Scientist: The target is a DUF4440 domain-containing protein from Pseudomonadota: MVHSYQQNKSDTISTIVEAVNVEALQDALALRRNVFIQGYLSQDFKAIETTLADNFRFVNGKAIHTRDSWHEILHNLWQSRDWQSQPLLPDRVRYHFFSLTECMITLYYKHEPTANVMQELWMQDDSVCYMRYGA

The starting minibinder is: SAGRRLTDDEIDVADAIVRAMMAEGLRISPSALSDAELRRIVERARPRLAQIPGLSEEKIEDLVRRLRQ

All structures and binding outcomes here are computed, not measured.

Rate Ile11 to Glu, in the binder's first helix, as positive, negative or null for affinity.

Colleague: Strongly negative, by prediction. Ile11 rests against the target's Arg92, Tyr108 and Lys110, and the mutant has no reliable bound structure. Despite the positive charges, that patch probably presents greasy side-chain stems and a ring, which suit a hydrophobic partner.

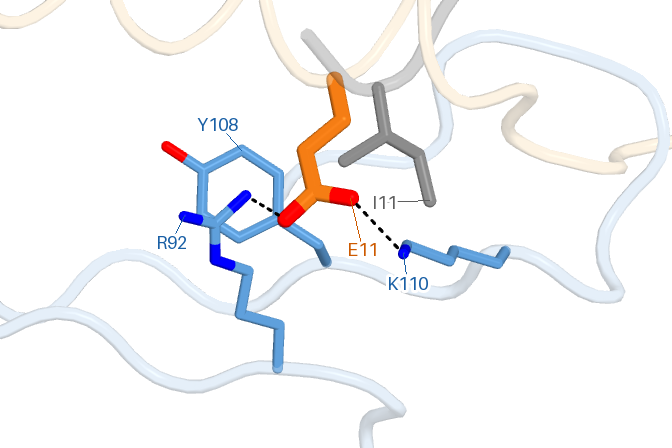
Ile11 to Glu, with the old side chain gray, the new one orange, and target Arg92, Tyr108 and Lys110 blue. Throughout, dashed lines are the polar contacts of just the one model drawn; only those that persist from model to model count as bonds in the text.

Scientist: If Leu67 to Met, in the third helix, were the binder's only change, would binding remain the same?

Colleague: No, it is predicted to fall sharply. Leu67 touches target Val117, whereas the mutant cannot be placed with confidence. Both side chains are hydrophobic, so leucine's shape may matter.

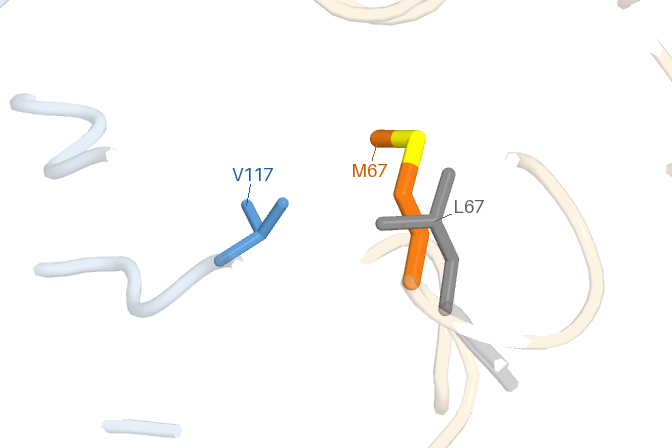
Leu67 to Met, beside target Val117.

Scientist: How does Ser29 to Tyr, in a binder loop, alter the interaction?

Colleague: The modelled interaction is diminished. Ser29 lies against target Tyr133 and makes a backbone hydrogen bond to it. Tyrosine meets target Val117 and Gln119 instead, apparently a poor trade, even though binder Asp8 gains a salt bridge to target Arg92.

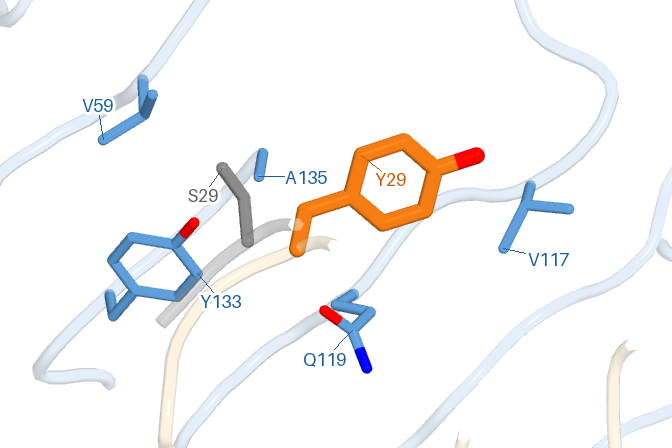
Ser29 to Tyr, with target Val117, Gln119 and Tyr133.

Scientist: I'm tempted to drop Ala14 to Val, in the first helix. Would I miss a better binder?

Colleague: No, predicted binding declines. Valine keeps alanine's contact with target Tyr108, but packing is lost between binder Asp15 and that ring, and between binder Val18 and target Thr106. Branching beside the backbone may nudge the helix away.

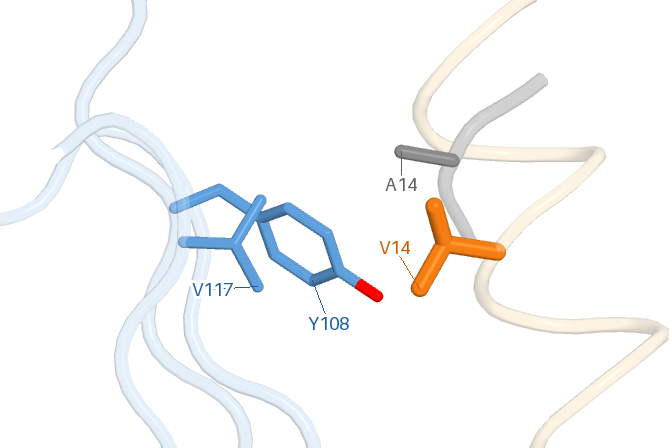
Ala14 to Val, with target Tyr108 and Val117.

Scientist: Is Ser31 to Arg, in a binder loop, positive, negative or null for affinity?

Colleague: Positive, by prediction, making this the best design so far. Serine only grazes target Val59 and Gly61, and arginine just brushes target Gly61, Val117 and Ala135. These contacts don't explain the gain.

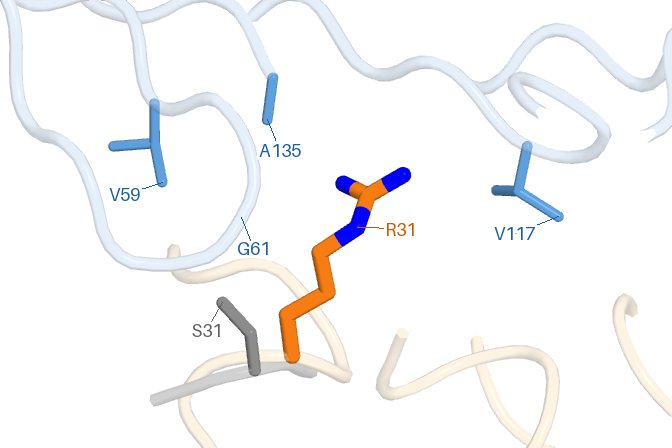
Ser31 to Arg, with target Val59, Gly61, Val117 and Ala135.

Scientist: If that design differed only by Met22 to Gln, in the first helix, would binding stay the same?

Colleague: No, it is expected to increase, and Gln22 is carried forward. Methionine contacts target His96, Phe98 and Met104, with a backbone hydrogen bond to His96. Glutamine keeps only the ring packing but adds a hydrogen bond to target Arg94, while binder Asp15 stops packing against that arginine. The new polar contact plausibly outweighs the losses.

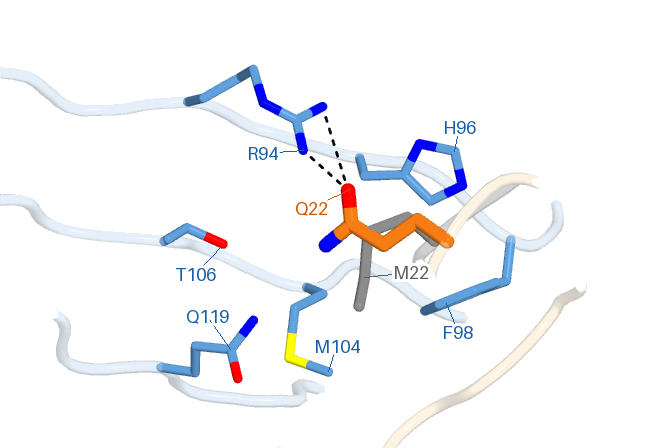
Met22 to Gln, with target Arg94, His96, Phe98 and Met104.

Scientist: State how Ala14 to Met in the binder alters the interaction.

Colleague: The computed interaction is enhanced, so Met14 joins Gln22 and Arg31. Where alanine touches target Tyr108, methionine reaches target Asn116 and Val117, perhaps because it is longer and more flexible than valine. Binder Arg5 trades a hydrogen bond to target His111 for a salt bridge to target Asp91. Binder Asp8 gains a backbone hydrogen bond to target Arg92, and binder Ser29 settles against target Tyr133.

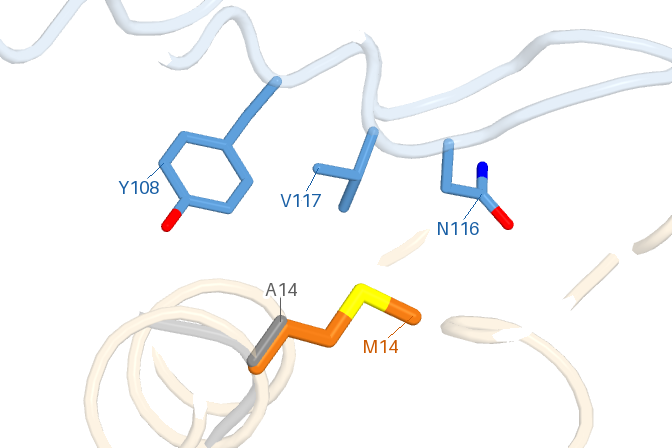
Ala14 to Met, with target Tyr108, Asn116 and Val117.

Scientist: Would skipping Met14 to Leu mean missing a better binder?

Colleague: No, predicted binding drops steeply. Methionine's fit against target Asn116 and Val117 gives way to an uncertain complex. Hydrophobicity alone seems insufficient, since branched leucine and valine both fare poorly.

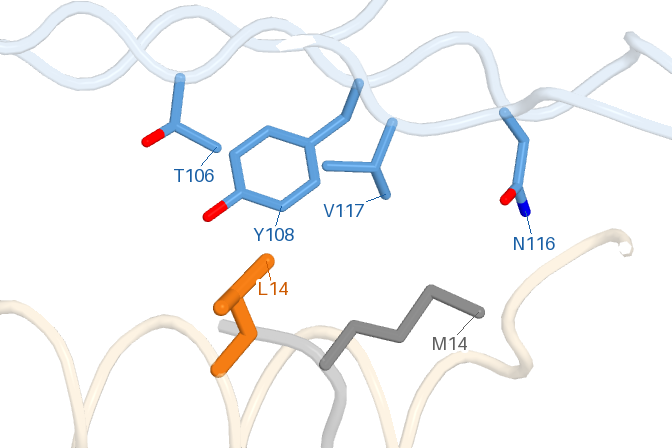
Met14 to Leu, with target Tyr108, Asn116 and Val117.

Scientist: Rate Leu6 to Gln, in the binder's opening loop, for affinity.

Colleague: The prediction is strongly negative. Leu6 nestles against target Lys110 and Asn116, and its backbone hydrogen-bonds to that of Lys110. With glutamine, no dependable arrangement emerges, suggesting that nonpolar packing holds this loop in place.

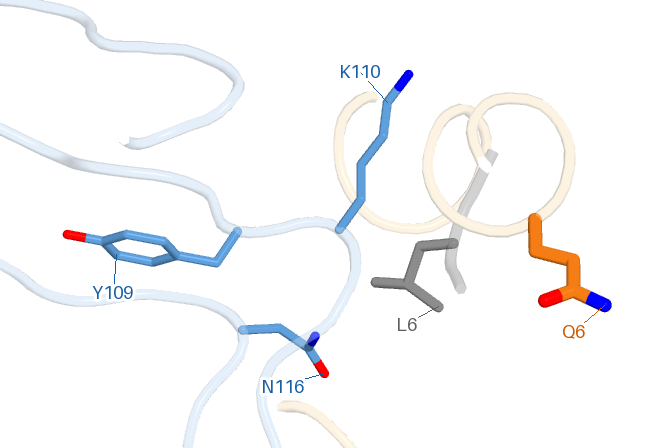
Leu6 to Gln, overlaid on the earlier design's pose, with target Lys110 and Asn116.

Scientist: With Arg27 to Pro, in a binder loop, as the only difference, would binding hold steady?

Colleague: No, it is expected to decrease greatly. Arg27 lies along target Phe98 and Glu102 and forms a salt bridge with the latter. The mutant finds no convincing placement, perhaps because proline removes both reach and charge while constraining the backbone.

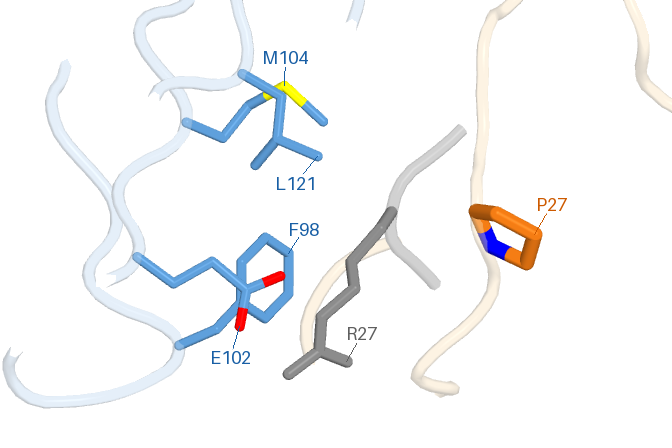
Arg27 to Pro, overlaid on the earlier design's pose, with target Phe98 and Glu102.

Scientist: What does the binder change Met14 to Arg do to the interaction?

Colleague: It is greatly diminished in the prediction, and the binder's position becomes uncertain. Arginine is long and flexible too, but burying its charge where methionine meets target Asn116 and Val117 is probably costly.

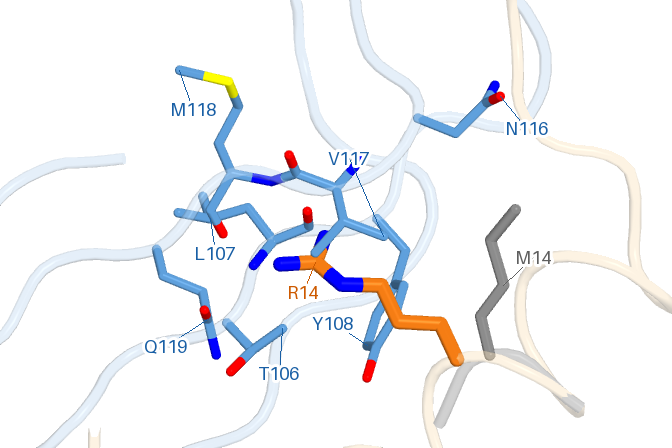
Met14 to Arg, overlaid on the earlier design's pose, with target Tyr108, Asn116 and Val117.

Scientist: I'm tempted to leave out Leu6 to Asp. Would I lose a better binder?

Colleague: No, modelled binding declines sharply. Aspartate makes no lasting target contact, giving up leucine's packing and its backbone bond to target Lys110. Neighbouring Arg5 loses its hold on target Asp91, Lys110 and His111. New packing of binder Thr7 on target Lys110, and binder Met14 on target Tyr108, apparently cannot compensate.

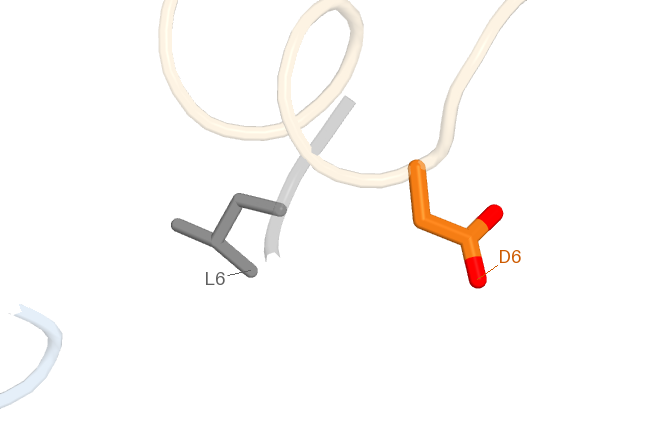
Leu6 to Asp, with the old binder overlaid on the new pose and no target residue near enough to draw.

Scientist: How would you rate the binder's Ile11 to Asp for affinity?

Colleague: Strongly negative, as computed. No trustworthy complex replaces isoleucine's fit against target Arg92, Tyr108 and Lys110. As with glutamate, an acid seems unable to stand in for hydrophobic bulk.

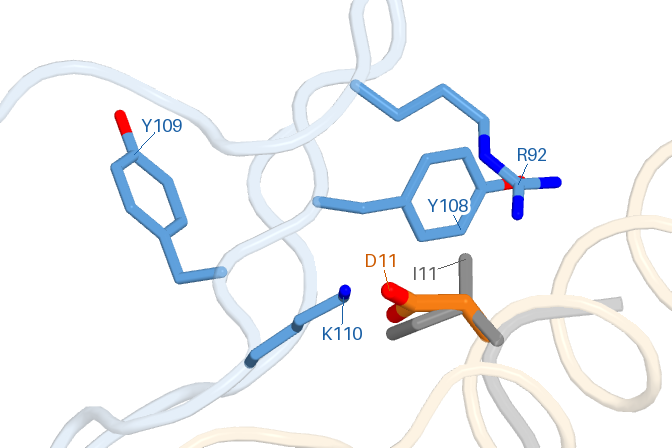
Ile11 to Asp, overlaid on the earlier design's pose, with target Arg92, Tyr108 and Lys110.

Scientist: If Asp15 to Glu, in the first helix, were the only difference from the best design so far, would binding remain the same?

Colleague: No, it is predicted to fall steeply. Asp15 sits against target Arg94 and Tyr108, forming a salt bridge to the first and a hydrogen bond to the second. Glutamate keeps the charge, yet the binding mode is unresolved. Its extra carbon may misalign both bonds.

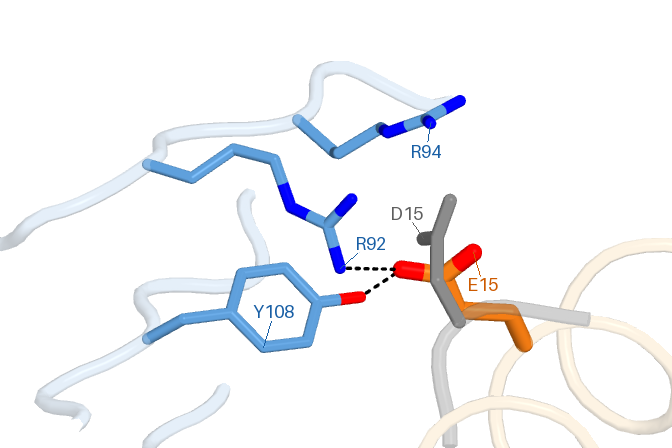
Asp15 to Glu, with target Arg92, Arg94 and Tyr108.

Scientist: State how Arg27 to Leu in the binder affects the interaction.

Colleague: The modelled interaction is much weaker, with no clear bound arrangement. Leucine could in principle cover target Phe98, but cannot replace the salt bridge to target Glu102. Together with proline, it suggests that arginine's charge and length matter.

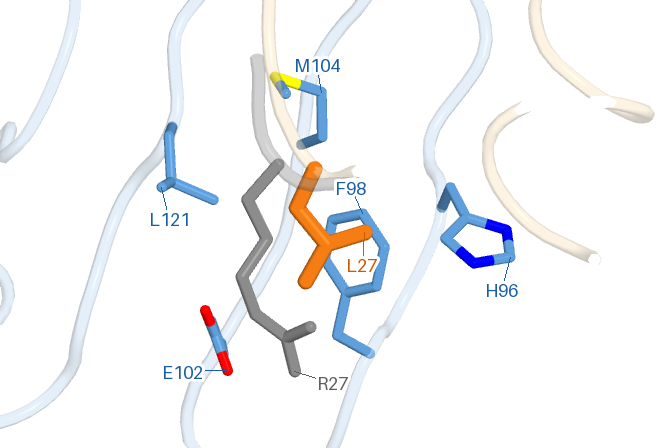
Arg27 to Leu, overlaid on the earlier design's pose, with target Phe98 and Glu102.

Scientist: If I drop Leu6 to Tyr from the panel, do I miss a better binder?

Colleague: No, expected binding is far poorer, and the mutant has no settled position. A ring may be too bulky where leucine meets target Lys110 and Asn116, just as glutamine and aspartate seem too polar.

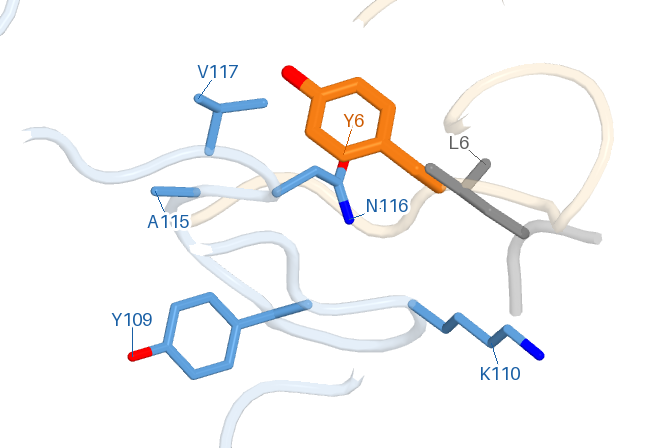
Leu6 to Tyr, overlaid on the earlier design's pose, with target Lys110 and Asn116.

Scientist: Rate the binder's Asp15 to Ile as positive, negative or null.

Colleague: Strongly negative for predicted affinity, with no reliable complex. Isoleucine can form neither the salt bridge to target Arg94 nor the hydrogen bond to target Tyr108. Given the glutamate result, this position appears to need both charge and short reach.

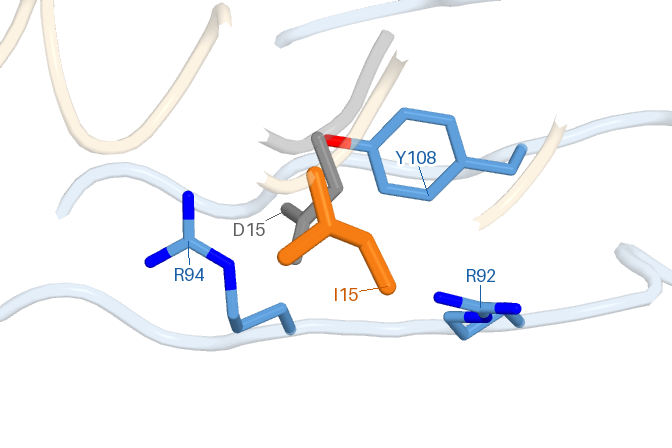
Asp15 to Ile, overlaid on the earlier design's pose, with target Arg92, Arg94 and Tyr108.

Scientist: Which design is best overall?

Colleague: The one combining Ala14 to Met, Met22 to Gln and Ser31 to Arg. It is predicted to bind far better than the start, with a confidently modelled interface: SAGRRLTDDEIDVMDAIVRAMQAEGLRISPRALSDAELRRIVERARPRLAQIPGLSEEKIEDLVRRLRQ

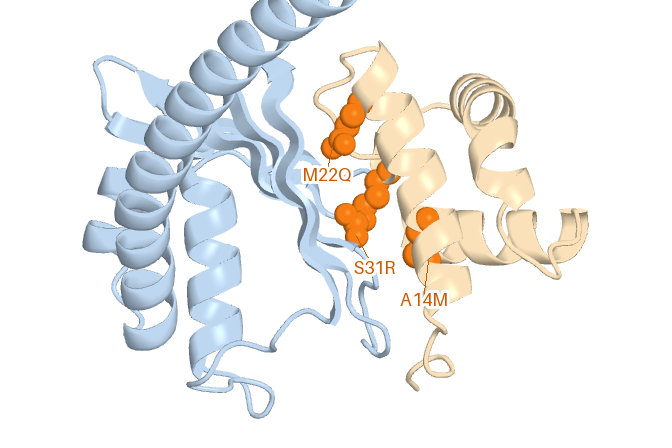
The final complex, with the target pale blue, the binder pale orange and the changed side chains as orange spheres.

Scientist: What does this target want from a binder?

Colleague: The predictions favor hydrophobic side chains of particular shapes: Leu6 against target Lys110 and Asn116, Ile11 against target Arg92, Tyr108 and Lys110, and both Leu67 and unbranched Met14 at target Val117.

They also favor well-placed polar groups: short, acidic Asp15 at target Arg94 and Tyr108, the Gln22 amide at that same arginine, and long, basic Arg27 at target Glu102. Small Ser29 suits target Tyr133, and Arg31 hydrogen-bonds to the backbone of target Val117 in the final model.

On the binder, they disfavor acids at position 11, polar or aromatic replacements at 6, branching or positive charge at 14, tyrosine at 29, and losing the charge at 15 or 27. Even conservative changes, such as Asp15 to Glu and Leu67 to Met, can carry a large predicted cost.